# Tuning a nanobody against a LysR-type protein

A small alanine on a helix marks the binding site of this target, an HTH LysR-type domain-containing protein from Alphaproteobacteria. Aromatic rings from a 119-residue nanobody gather around it. Every structure here is predicted, and every verdict on binding is computed from those models rather than measured.

Target: MKRTHLPLNALRVYDAAARHLSFTRAADELAVTPAAVGQQIRALEDHLGVVLFRRTSKGLELTPEGCAGLDPLREGFLRFEESVAAMQAGQASDRYTIAAPREFYAEWLAPRLAQFQAGTPGVVYSIIADEDADFTEANLDLAIRLVDGPEDLEGVQLAEAMRVTVEAPQARDAWIDWPGASLPDGVLPCIKAGSAGQALSSALAGMGKTVLPLPLVETAIARGQLNALDEPQESRRAYWLVAPVPQWRSKKVKALVQFLTGG

Starting nanobody: QVQLQESGGGLVQAGGSLRLSCAASGFTEKELFLGWYRQAPGKEREFVAAIFMNGSTEYADSVKGRFTISRDNAKNTVYLQMNSLKPEDTAVYYCAAFLFPRGKSPWYWGQGTQVTVSS

Numbering runs sequentially along each chain, not by an antibody scheme, and all mutations are in the binder. The alanine is target Ala222, met by binder Phe33, Tyr37 and Phe47.

## Asn54 to Tyr, Glu58 to Met, Phe100 to Tyr, Arg102 to Tyr

Is this variant predicted to improve on the starting design? No, it is a large step backward, with no reliable pose. Met58 cannot keep Glu58's salt bridge to target Arg223, and Tyr100 adds a hydroxyl where Phe100 meets target Met162, Leu214 and Pro232. Either could be costly.

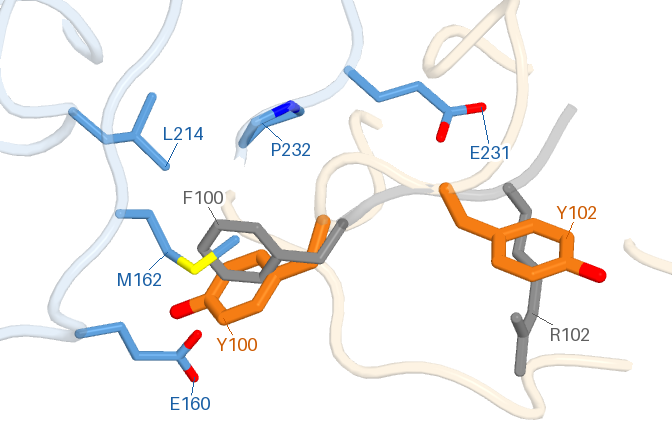
Phe100 to Tyr and Arg102 to Tyr, overlaid on the earlier pose near target Leu214 and Glu231, with old side chains gray, new ones orange and target residues blue. Here and below, any dashes link polar atoms that lie close in one sampled model; the description keeps to bonds found in a majority of the models.

## Asn54 to His, Thr57 to Ile, Tyr59 to Trp, Phe98 to Ile

Would these mutations be expected to raise or lower binding? Lower it sharply, most likely. Binder Asn54 and Thr57 only graze the target, whereas Phe98 rests against target Ile221 and Ala228. Losing that ring is a plausible cause, but the new pose is too uncertain to tell.

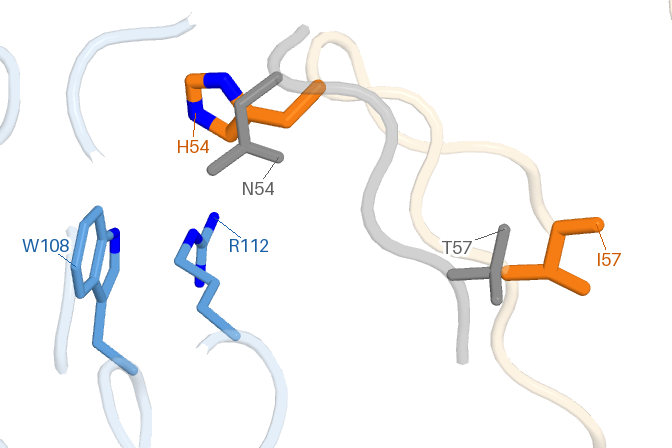
Asn54 to His and Thr57 to Ile, with target Trp108 and Arg112.

## Phe33 to Val, Phe52 to Trp, Phe98 to Tyr, Pro101 to Ser

Weaker or stronger: the binder with these changes? Much weaker, by prediction. The original rings at 33, 52 and 98 lie against target Ala222, Glu218 and Ile221, respectively. Reshaping them together may spoil the fit along the helix, and no convincing complex emerges.

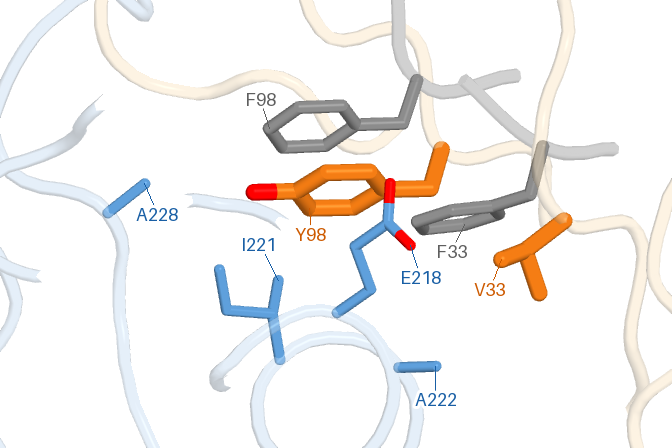
Phe98 to Tyr and Phe33 to Val, with target Ile221, Ala222 and Ala228.

## Phe52 to Tyr, Glu58 to Asp, Tyr59 to Phe, Gly103 to Lys

Does this set weaken predicted binding? Yes, greatly. Asp58 and Phe59 retain their links to target Arg223, and Tyr52 covers more of the helix. However, Gly103's backbone hydrogen bond to target Glu231 disappears, as does binder Trp107's contact with target Ile221. Those losses may explain the drop.

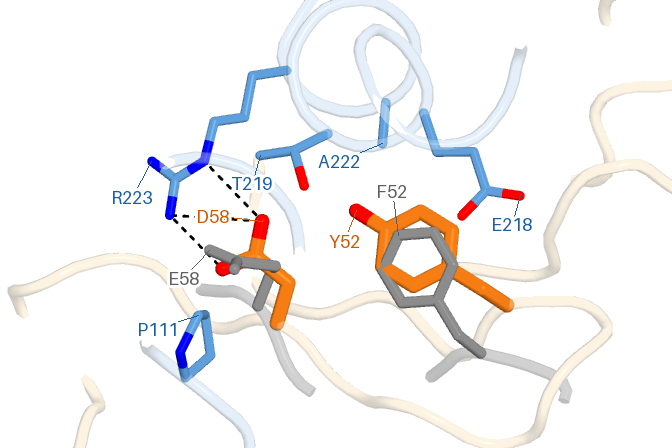
Phe52 to Tyr and Glu58 to Asp, with target Glu218, Ala222 and Arg223.

## Phe33 to Thr

Would the Phe33 to Thr variant be expected to bind more weakly than the running best, or more strongly? Far more weakly. Phe33, in CDR1, covers target Ala222, and with threonine the binder has no dependable placement. A small polar side chain probably cannot replace the ring's broad nonpolar face.

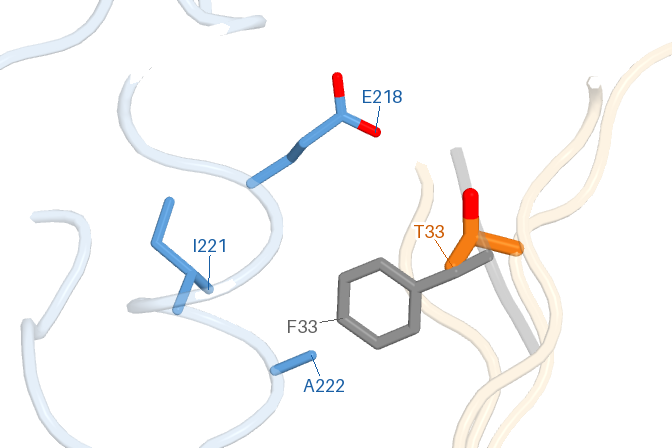
Phe33 to Thr, overlaid on the earlier pose near target Ile221 and Ala222.

## Tyr59 to Asp, Phe100 to Tyr, Arg102 to His, Gly103 to Arg

Is this combination a predicted improvement? No, a step backward. Asp59 keeps the backbone bond to target Arg223, and His102 settles against target Glu231. But Tyr100 loses touch with target Glu160 and Leu214, and Arg103 gives up glycine's bond to Glu231, suggesting a looser CDR3.

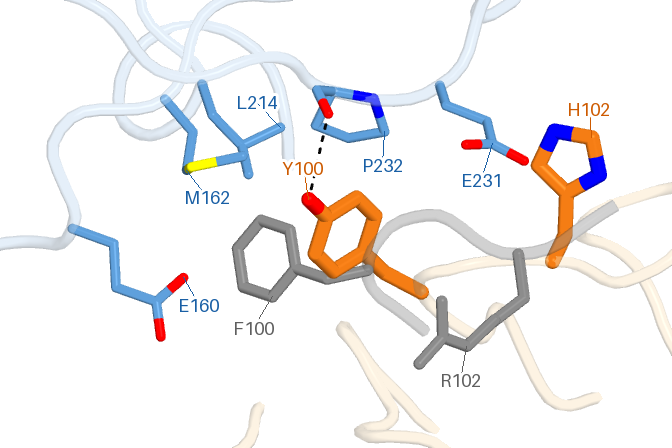
Phe100 to Tyr and Arg102 to His, with target Glu160, Leu214 and Glu231.

## Phe52 to Trp, Asn54 to His, Phe98 to Leu, Phe100 to Lys

Should these mutations raise or lower modelled binding? Lower it, by a lot. Leu98 shrinks the side chain facing target Ile221, and Lys100 brings charge to the greasy patch around target Leu214. Both look unfavorable, though there is no trustworthy pose to check.

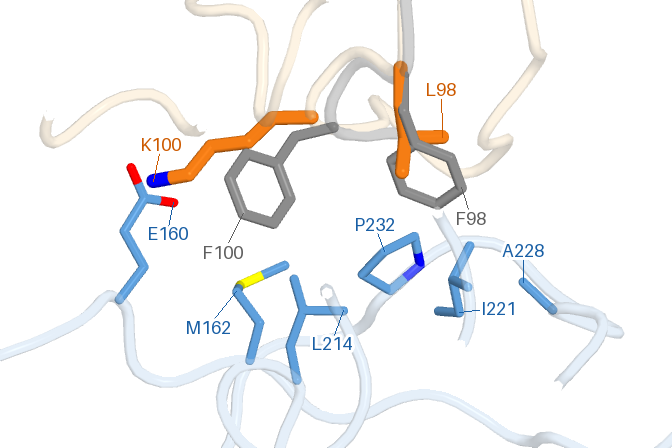
Phe100 to Lys and Phe98 to Leu, overlaid on the earlier pose near target Leu214 and Ile221.

## Trp107 to Asp

Weaker or stronger with Trp107 to Asp? Far weaker, the prediction says. The tryptophan leans on target Ile221, and without it the pose becomes uncertain. A short, charged aspartate is presumably a poor partner for that hydrocarbon side chain.

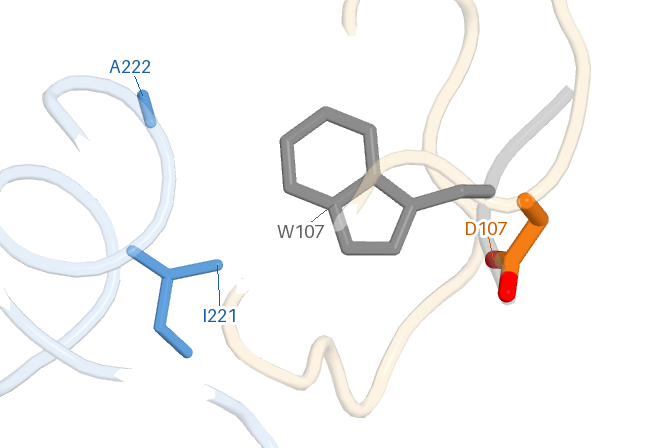
Trp107 to Asp, overlaid on the earlier pose near target Ile221 and Ala222.

## Glu58 to Asp

Does Glu58 to Asp alone make a weaker binder? No, it is predicted to make a stronger one. The shorter acid gives up contact with target Thr219 but keeps the Arg223 salt bridge, while binder Phe52 now reaches target Ala222. Shortening may let CDR2 sit more snugly. This variant becomes the running best, although the same mutation appeared in an earlier losing combination.

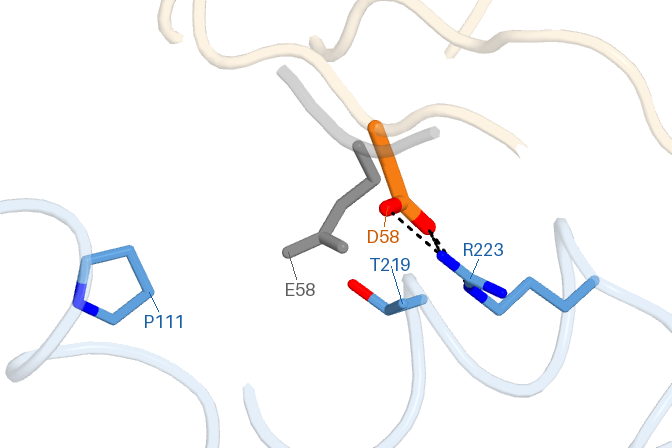
Glu58 to Asp, with target Thr219 and Arg223.

## Met53 to Arg, Ser56 to Thr

Is this pair predicted to improve on the running best? No, it is roughly equal. Arg53 turns packing against target Glu160 into a salt bridge, and Thr56 turns a glancing contact with target Arg112 into a hydrogen bond. Binder Phe98 leaves target Ala228, perhaps offsetting the gains. Neither mutation is kept.

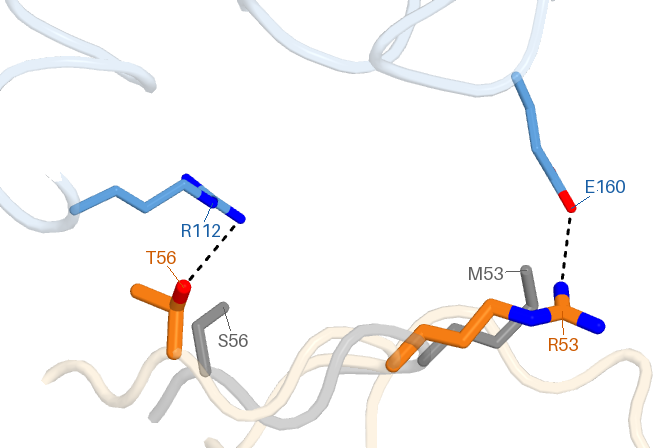
Ser56 to Thr and Met53 to Arg, with target Arg112 and Glu160.

## Asn54 to Tyr, Asp58 to Gln

Would these two be expected to raise or lower binding? Raise it, most likely. The pose shifts: position 54 trades a hydrogen bond to target Arg112 for packing against Glu160, Met162 and Leu214. Gln58 exchanges the salt bridge for hydrogen bonds to target Glu218 and Thr219.

The new arrangement apparently outweighs losing binder Tyr59's bond to Arg223 and Phe98's contact with Ile221. Both mutations enter the running best.

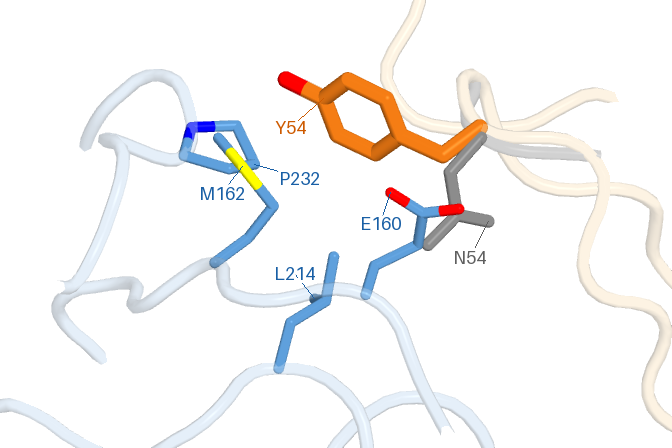
Asn54 to Tyr near target Glu160, Met162 and Leu214, with the old binder overlaid on the new pose.

## Leu32 to Arg

Weaker or stronger: the binder with Leu32 to Arg? Neither, as modelled. Leucine touches target Ile221 and Pro232, whereas arginine, in a shifted pose, forms salt bridges with target Glu160 and Glu218. Binder Tyr37, Met53 and Tyr54 each lose some packing, which may cancel the benefit. The running best stands.

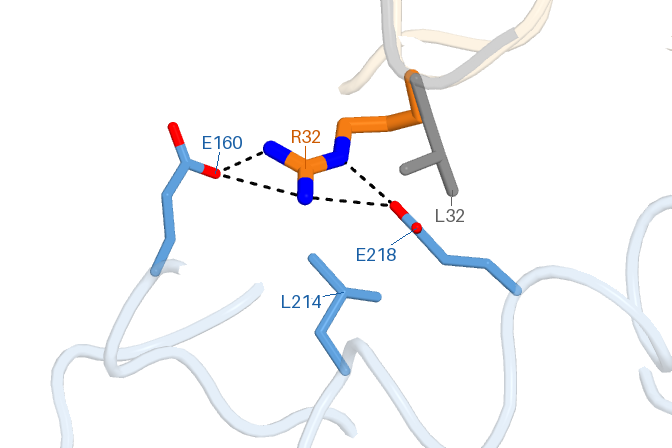
Leu32 to Arg near target Glu160 and Glu218, with the old binder overlaid on the new pose.

## Leu32 to Arg, Tyr54 to Asp, Gln58 to Asp, Pro101 to Arg

Would this variant be expected to bind more weakly or more strongly? More strongly, most likely. The pose moves, and Arg32 again pairs with target Glu160 and Glu218. Asp54 swaps tyrosine's packing for a salt bridge to target Arg112, Asp58 restores the bridge to Arg223, and binder Tyr59 regains its backbone bond. Arg101 only brushes target Glu231.

Matching charges across the site is a plausible explanation, though no single mutation can claim the gain. All four are carried forward.

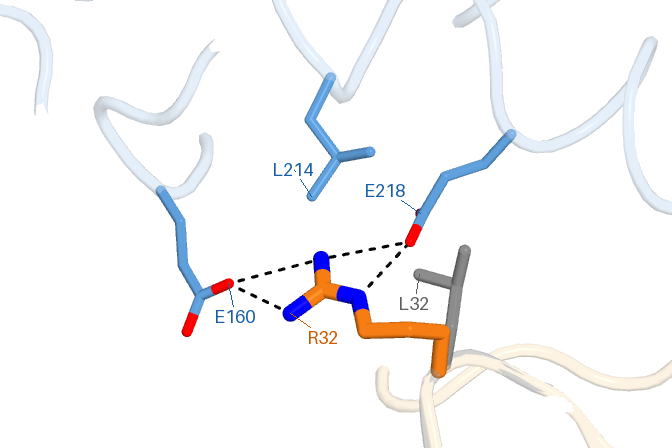
Leu32 to Arg in this combination, near target Glu160, Leu214 and Glu218, with the old binder overlaid on the new pose.

## Ser56 to Glu, Phe98 to Trp, Arg102 to Tyr, Trp107 to Leu

Do these mutations improve predicted binding? No, they are a large step backward. Glu56 gains a salt bridge to target Arg112, and Trp98 spreads over more nonpolar surface. Yet Tyr102 loses arginine's backbone bond to target Glu231, and Leu107 no longer holds against Ile221. That echoes Trp107 to Asp, though the blame here may be shared.

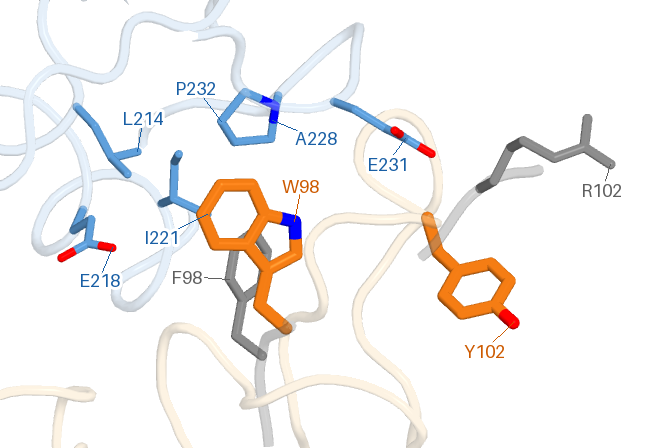
Phe98 to Trp and Arg102 to Tyr, with target Leu214, Ile221 and Glu231.

## What this target wants

The best design differs from the start by Leu32 to Arg, Asn54 to Asp, Glu58 to Asp and Pro101 to Arg. It is predicted to bind far better, with a confidently modelled interface.

Final nanobody: QVQLQESGGGLVQAGGSLRLSCAASGFTEKERFLGWYRQAPGKEREFVAAIFMDGSTDYADSVKGRFTISRDNAKNTVYLQMNSLKPEDTAVYYCAAFLFRRGKSPWYWGQGTQVTVSS

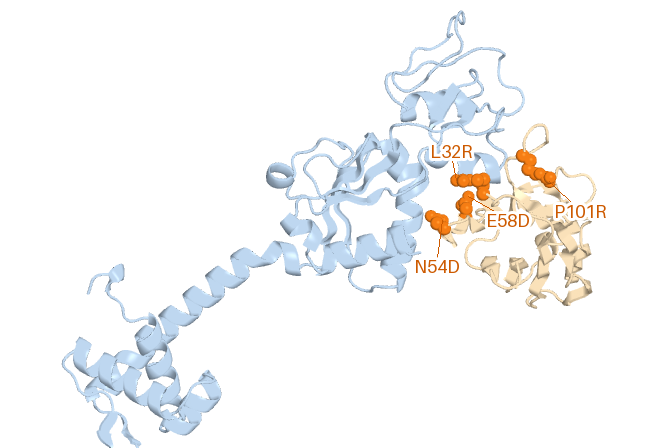
The final complex, with the target pale blue, the binder pale orange and the mutated side chains as orange spheres.

The predictions favor an aromatic core around target Ile221 and Ala222, built from binder Phe33, Tyr37, Phe47, Phe52, Phe98 and Trp107, with Phe100 covering target Leu214 and Pro232. The evidence is clearest for Phe33 and Trp107, each mutated alone.

Around that core, they favor complementary charges in combination: arginine at 32 for target Glu160 and Glu218, and aspartates at 54 and 58 for Arg112 and Arg223. Tyr54 with Gln58 offers an alternative in a shifted pose.

They disfavor small polar replacements at 33 or 107, changing several core rings at once, and combinations that break CDR3's backbone bond to target Glu231. An added salt bridge does not guarantee a predicted gain when packing is lost elsewhere.